# Nanobody design against a Microbacterium DF family (seleno)protein

The target was a DF family (seleno)protein from Microbacterium, possibly a single domain of it.

Target sequence: MNIELLHIAGCPSWVEAGRRVSEALREAGHDGAVLRYRLIQTEEDAAAVQFAGSPTITLNGNDLFPGSDRSDDLACRVYNTPAGLAGMPTVEQIREAITAYVD

Starting nanobody, numbered sequentially along the chain: QVQLVESGGGSVQPGESLRLSCQASGRIFSNLDIAWYRQAPGKQRELVARITPNGIEAYGDSAWGRFTISRDNTRNTVYLQMTSLNVEDTAVYYCNGLDAEELRRGEPEPYWGRGTQVTVSS

Predicted structure:
């Protein structure tokens, strides 16, 4: 299981988002998972992965939050959360996405 | 009260290895999300690696493929094994701790060590 957090330098939420990913992995029982933070610097970098704005969380190369709320540019991503629009998903949203993906 | 004490820093030549240690004293090591950060002169502090209470590892670009984070809960210690060191790794390395339950609630209060110097020079 390859978990990556794709981010750009201008969006500050990526460290906290990574902490939320790690907590979601713990809650979902994926104790052997390793998270990699990946800095996206150019459009070529973004084109090589499923980058959809910063942060993008991928599981085995696939965006955990496909569909709406995407940005095609090197820009900050907006997520719908129960508390409103935010720069990162909640721990529960990430856990549910991981669980739905892995069965 | 939680205190984080770093050790293992020193001067090495390019290509060599060092192991840093972060030992927690006080209340709840087993609940801490522990991270290593580093700050070189004139640079912003950057994340090197993190490890959760149950051992989930995370790595920044600077550490990927070269550094390994691990924890020993019986010794209340987190380690950073650094290999293939180069001059760009010269920095003060800081241990950082966050309570995992506070992180889950979105209210973490960080604990910081005083840092340990790593110098890589030829």
């Amino acid at each position: 299981m390859n978990i990556e957090l794709l981010h750009i330098a201008g969006c500050p939420s990526w460290v906290e988002a990574g902490r939320r990913v790690s907590e979601a992995l713990r809650e979902a029982g994926h104790d052997g998972a390793v998270l990699r933070y990946r800095l996206i610097q150019t459009e070529e970098d973004a084109a090589a992965v499923q980058f959809a704005g910063s942060p993008t969380i991928t599981l085995n190369g696939n965006d955990l939050f496909p569909g709406s709320d995407r940005s095609d540019d090197l820009a900050c991503r907006v997520y719908n959360t129960p508390a409103g629009l935010a720069g990162m998903p909640t721990v529960e949203q990430i856990r549910e996405a991981i669980t739905a993906y892995v069965d | 009260q939680v205190q984080l004490v770093e050790s293992g820093g020193g001067s090495v030549q390019p290509g060599e290895s060092l192991r840093l240690s972060c030992q927690a004293s006080g209340r709840i090591f087993s609940n801490l999300d522990i991270a290593w950060y580093r700050q070189a002169p004139g640079k912003q502090r950057e994340l090197v690696a993190r490890i959760t209470p149950n051992g989930i590892e995370a790595y920044g670009d600077s550490a990927w493929g070269r550094f390994t984070i691990s924890r020993d809960n019986t010794r209340n210690t987190v380690y950073l094994q650094m290999t293939s060191l180069n001059v760009e790794d010269t920095a003060v390395y800081y241990c950082n701790g966050l309570d995992a339950e506070e992180l889950r609630r979105g209210e973490p209060e960080p604990y910081w060590g005083r840092g340990t110097q790593v110098t890589v020079s030829s």

All structures and changes in binding described here came from computation, not from experiment.

## CDR2 and CDR3 along the target helix

The first design carried R50->Y + I56->W + R104->N. In the binder's CDR2, R50 had lain against target R19 and hydrogen-bonded to S22, Y37 and the G18 backbone, while I56 had touched target L25, R26 and D31. In CDR3, R104 had formed a salt bridge with target E27. Predicted affinity decreased. The nanobody shifted, placing Y50 against target N80 and L85 and W56 against D69, perhaps because the bulky rings did not suit the original site.

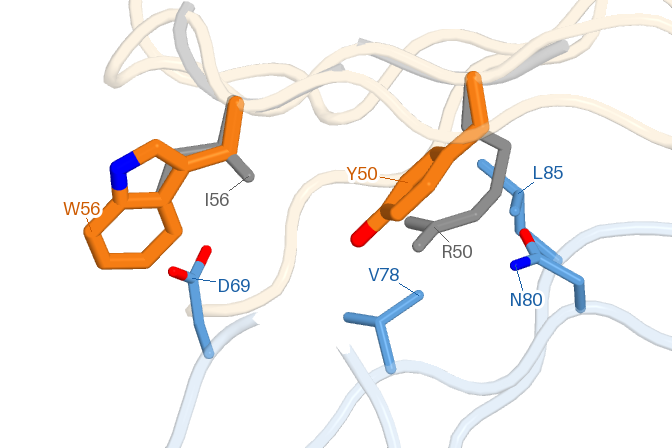
R50->Y + I56->W near target D69, V78, N80 and L85, with the two binders superimposed, old side chains gray, new ones orange and target residues blue. In every panel, a dashed line is a polar contact in that particular model; a bond that most other predictions lack is treated as absent in the text.

R50->L + I56->Y, again made in the starting nanobody, changed the same two CDR2 contacts. Predicted binding was greatly reduced, and no reliable complex emerged. Leucine cannot supply arginine's hydrogen bonds, although the larger ring at 56 may also have contributed.

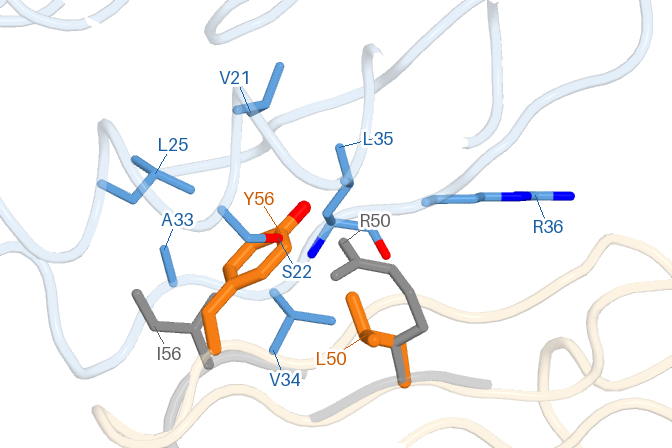
R50->L + I56->Y overlaid on the starting pose, near target S22, L25 and L35.

In T52->S + L103->K + P108->N, binder T52 had only grazed target S22, L103 had rested against target R19, and P108 had made no lasting contact. Predicted affinity increased greatly, and this became the working design. K103 formed a salt bridge with target E16, and the unedited D33 of CDR1 gained one with target R19. S52 and N108 added no contacts. The two charge pairs on the helix offered the likeliest explanation, though no edit was tested alone.

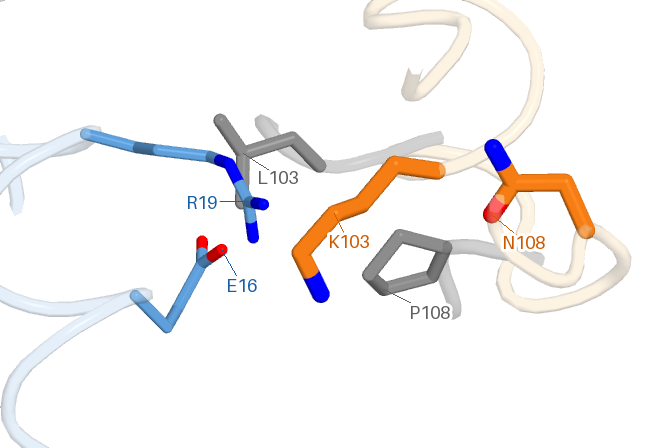
L103->K + P108->N near target E16 and R19, with the two binders superimposed.

## Around target R19 and the strand

D33->N + R50->E + Y59->S altered the binder's salt bridge to target R19, its hydrogen bonds to S22 and Y37, and a tyrosine that lay on target V34 and paired its backbone with L35 and Y37. The combination was computed to be highly unfavorable and gave no dependable pose. Glutamate might have seemed a better neighbor for target R19 than arginine, but any benefit was probably outweighed by the loss of several interactions at once.

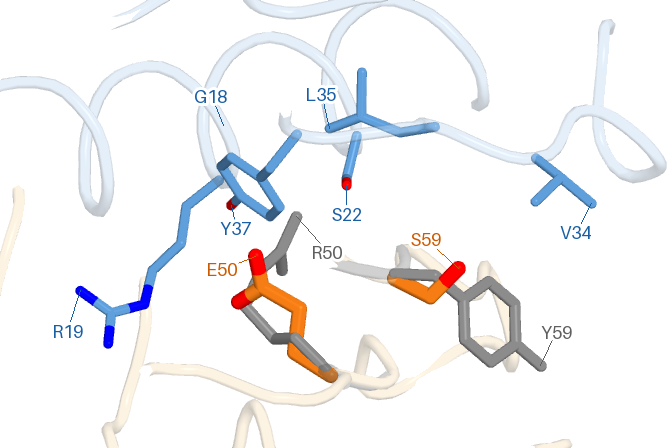
R50->E + Y59->S overlaid on the working design's pose, near target R19, S22, V34 and Y37.

The next design was S52->R + Y59->F + L98->W. Binder S52 had sat at the edge of target S22, Y59 against V34, and L98 against R19. Predicted affinity fell sharply, leaving the binding mode uncertain. Phenylalanine removed only a hydroxyl, whereas the other edits added considerable bulk beside the helix, so crowding was one possible cause.

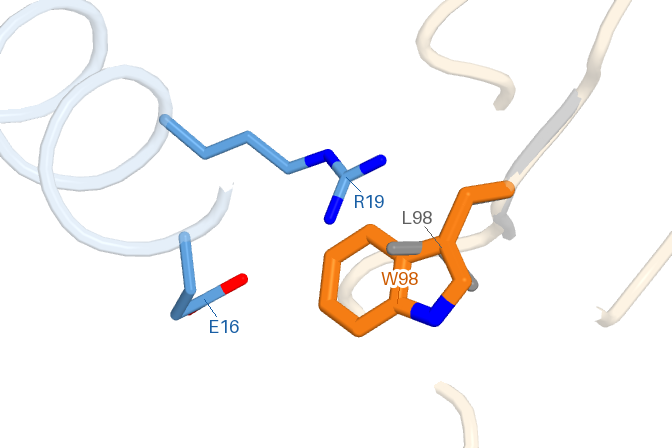
L98->W overlaid on the working design's pose, near target E16 and R19.

I28->T + E57->K changed a CDR1 residue with no persistent target contact and a CDR2 residue that hydrogen-bonded to target L35 through the backbone. Predicted binding was improved, and both edits joined the working design. K57 kept the backbone bond and T28 stayed clear of the target, so the contacts did not explain the gain. Exchanging an acid for a base may have suited the target's net negative charge.

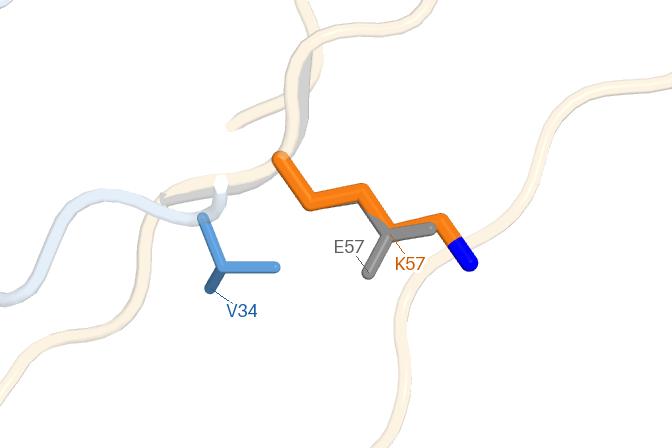
E57->K beside target V34.

D33->Q + R50->N + I56->W replaced both binder charges beside target R19, along with the isoleucine that now touched target S22 and D31. A large decrease in affinity was predicted, with no well-defined complex. Amides can hydrogen-bond, but glutamine cannot form a salt bridge, and asparagine probably lacked the reach of R50.

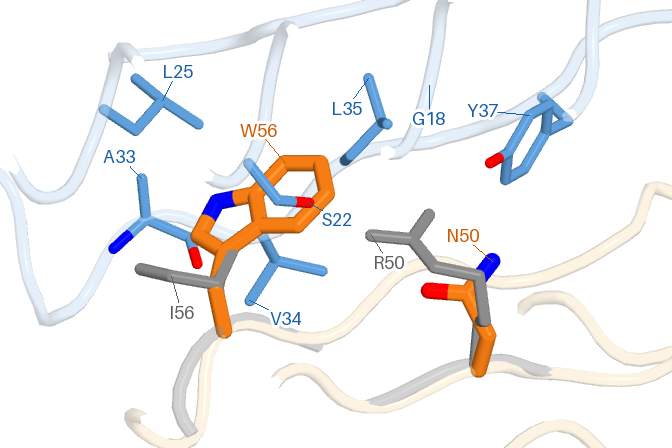
R50->N + I56->W overlaid on the working design's pose, near target S22, L25 and Y37.

With D33->N + N54->S + Y59->K, the affected contacts were those to target R19, R26 and the V34 to Y37 stretch, respectively. Predicted binding was much reduced. The nanobody docked differently, with N33 brushing target V78 and L85 and neither S54 nor K59 engaged. Losing the charge pair and the aromatic contact together may have destabilized the original arrangement.

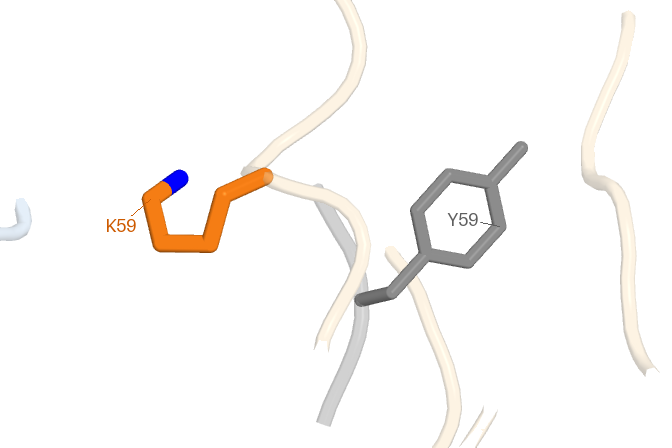
Y59->K with the two binders superimposed and no target residue close enough to draw.

I56->Y + Y59->F + L98->A edited the binder side chains lying against target S22 and D31, V34, and R19, respectively. These edits were computed to be strongly unfavorable, and the nanobody could not be placed with confidence. As before, a ring at 56 accompanied a loss, suggesting limited room there, but the smaller residue at 98 or the missing hydroxyl at 59 could also have mattered.

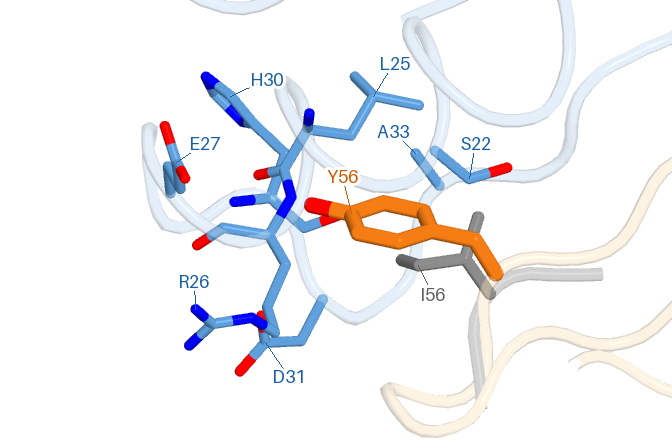
I56->Y overlaid on the working design's pose, near target S22, L25, R26 and D31.

## CDR3 and the charged residues

R104->A + E109->D involved two CDR3 residues that made no sustained target contact in the working design. Predicted binding was essentially unchanged, and the edits were not kept. Neither replacement engaged the target. The starting salt bridge from R104 to target E27 had already disappeared, which probably explained why the arginine was dispensable.

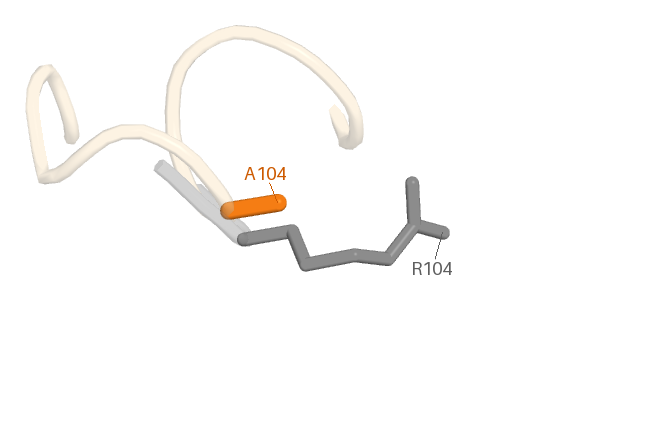
R104->A, with no target residue close enough to draw.

D33->M + R50->T exchanged the binder's partner for target R19 and its hydrogen-bond donor to target S22 and Y37. Predicted affinity decreased steeply, and no trustworthy pose remained. Methionine has no charge and threonine is short, so the polar network probably could not form. Positions 56 and 59 were intact, showing that edits at 33 and 50 sufficed for the predicted loss.

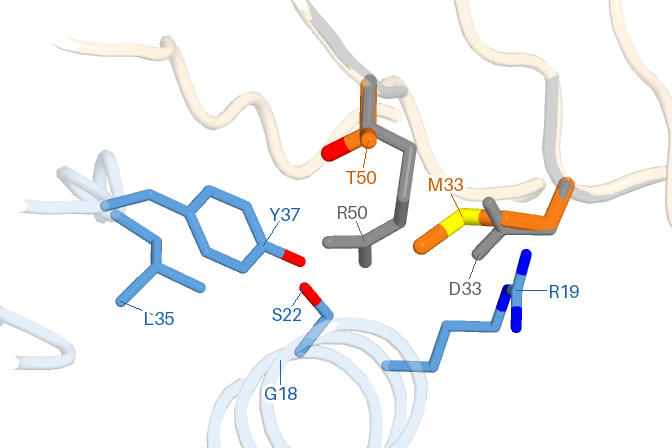
D33->M + R50->T overlaid on the working design's pose, near target R19, S22 and Y37.

In K57->E + K103->Y + E107->N, binder K57 had paired with the backbone of target L35, K103 had bridged to target E16, and E107 had made no regular contact. The model predicted much weaker binding and settled on no clear pose. Earlier designs had docked without either lysine, so the missing charges seemed an incomplete explanation. Tyrosine may also have fitted poorly beside the helix.

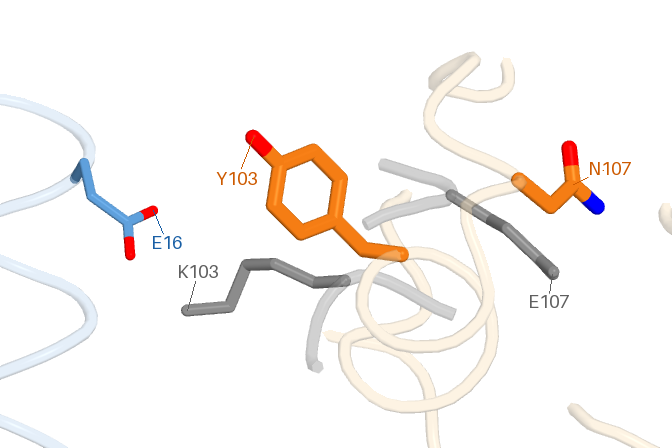
K103->Y + E107->N overlaid on the working design's pose, near target E16.

## CDR2 and its neighbors between helix and strand

N54->G + I56->F + K57->M changed binder residues touching target R26, S22 and D31, and the L35 backbone, respectively. Predicted binding was severely reduced, with no convincing complex. Methionine could in principle keep a backbone bond, so suspicion fell more on the ring at 56 and on glycine, which removed a side chain and may have loosened the loop.

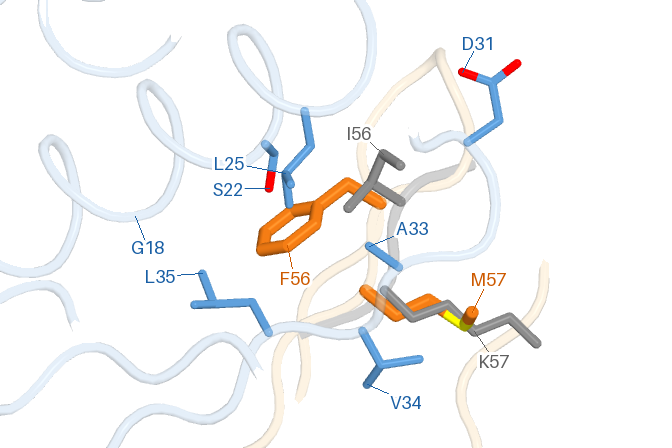
I56->F + K57->M overlaid on the working design's pose, near target S22, L25, D31 and L35.

S52->G + A58->I + K103->N followed. Binder S52 had skimmed target S22, A58 had nestled against target L35 and Y37, and K103 had paired with target E16. Affinity was predicted to drop markedly. The nanobody moved, with N103 hydrogen-bonding to the backbone of target R77, I58 grazing S68 and N80, and G52 free. Isoleucine may have been too large for the strand contact, and asparagine could not preserve the salt bridge.

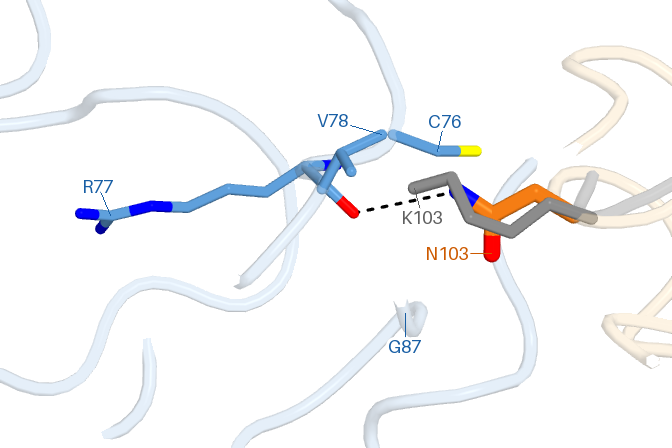
K103->N near target C76, R77, V78 and G87, with the two binders superimposed.

D33->E + R50->L + A58->V lengthened the binder acid facing target R19, removed the donor to S22 and Y37, and enlarged the residue against L35 and Y37. The set was computed to be very unfavorable and yielded no reliable pose. Keeping a negative charge at 33 was therefore not enough, plausibly because the hydrogen bonds from 50 were lost and valine crowded the strand.

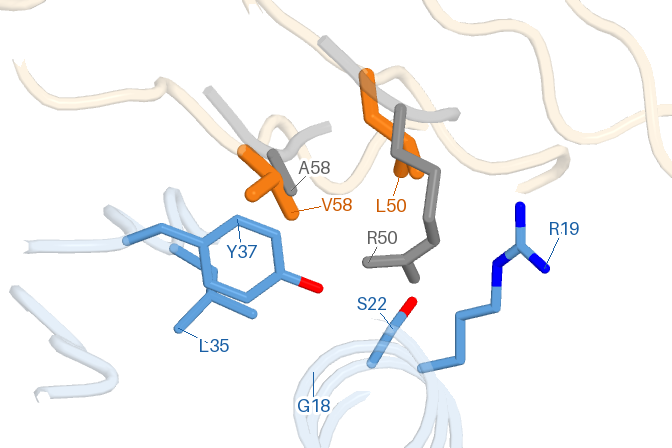
R50->L + A58->V near target G18, R19, S22, L35 and Y37.

R50->W + L98->Q replaced two binder residues that lay against target R19, one of them also bonded to S22 and Y37. Predicted affinity decreased greatly, and the complex was poorly defined. Tryptophan's rigid ring probably could not reproduce arginine's hydrogen bonds, while glutamine made a nonpolar contact polar.

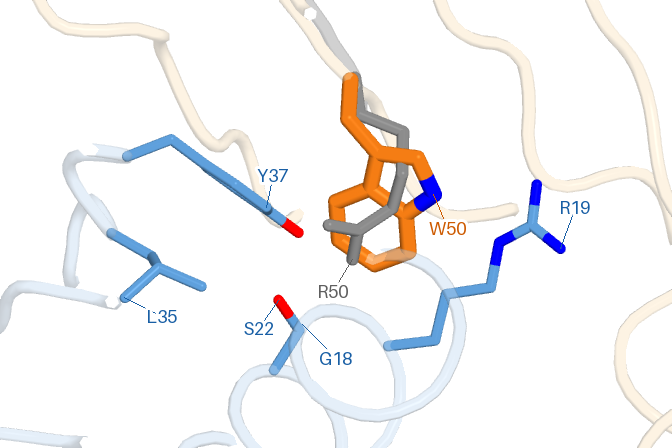
R50->W near target G18, R19, S22, L35 and Y37.

## The interface as a whole

The best design carried I28->T + T52->S + E57->K + L103->K + P108->N. Its interface was modelled with confidence, and its predicted binding was greatly improved over the start.

Final nanobody: QVQLVESGGGSVQPGESLRLSCQASGRTFSNLDIAWYRQAPGKQRELVARISPNGIKAYGDSAWGRFTISRDNTRNTVYLQMTSLNVEDTAVYYCNGLDAEEKRRGENEPYWGRGTQVTVSS

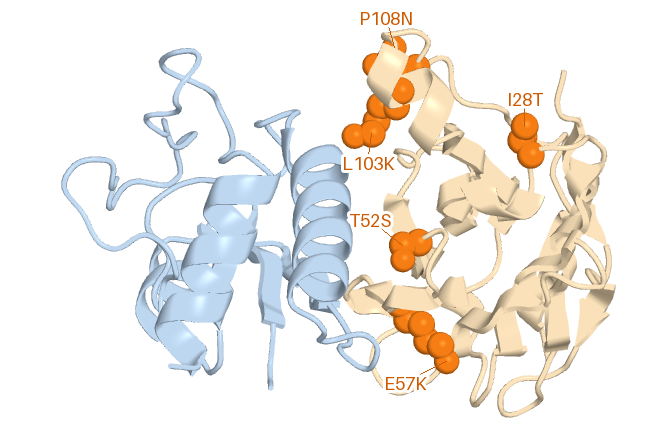
The final complex, with the target pale blue, the binder pale orange and side chains that differ from the start as orange spheres.

Along the target helix, the predictions favored complementary charges: binder D33 opposite target R19, and K103 opposite E16. They also favored a nonpolar leucine at binder 98 against R19, and a long hydrogen-bond donor, R50, reaching target S22 and Y37. Every design that replaced R50 lost predicted affinity, despite the like charge of neighboring target R19.

Along the target strand, they favored backbone pairing through binder 57 and 59, with lysine at 57, a small alanine at 58, and tyrosine at 59 against target V34. Binder I56 and N54 covered target S22, D31 and R26. The framework contributed unedited contacts, from L47 to target W14 and Y37, W64 to V34 and R36, and a salt bridge from D61 to R36.

The predictions argued against aromatic rings at binder 56, branched side chains at 58, and removal of the charges at 33, 50 and 103, while 104 and 109 tolerated the changes tried. Because every design combined edits, these preferences remained inferences from recurring patterns.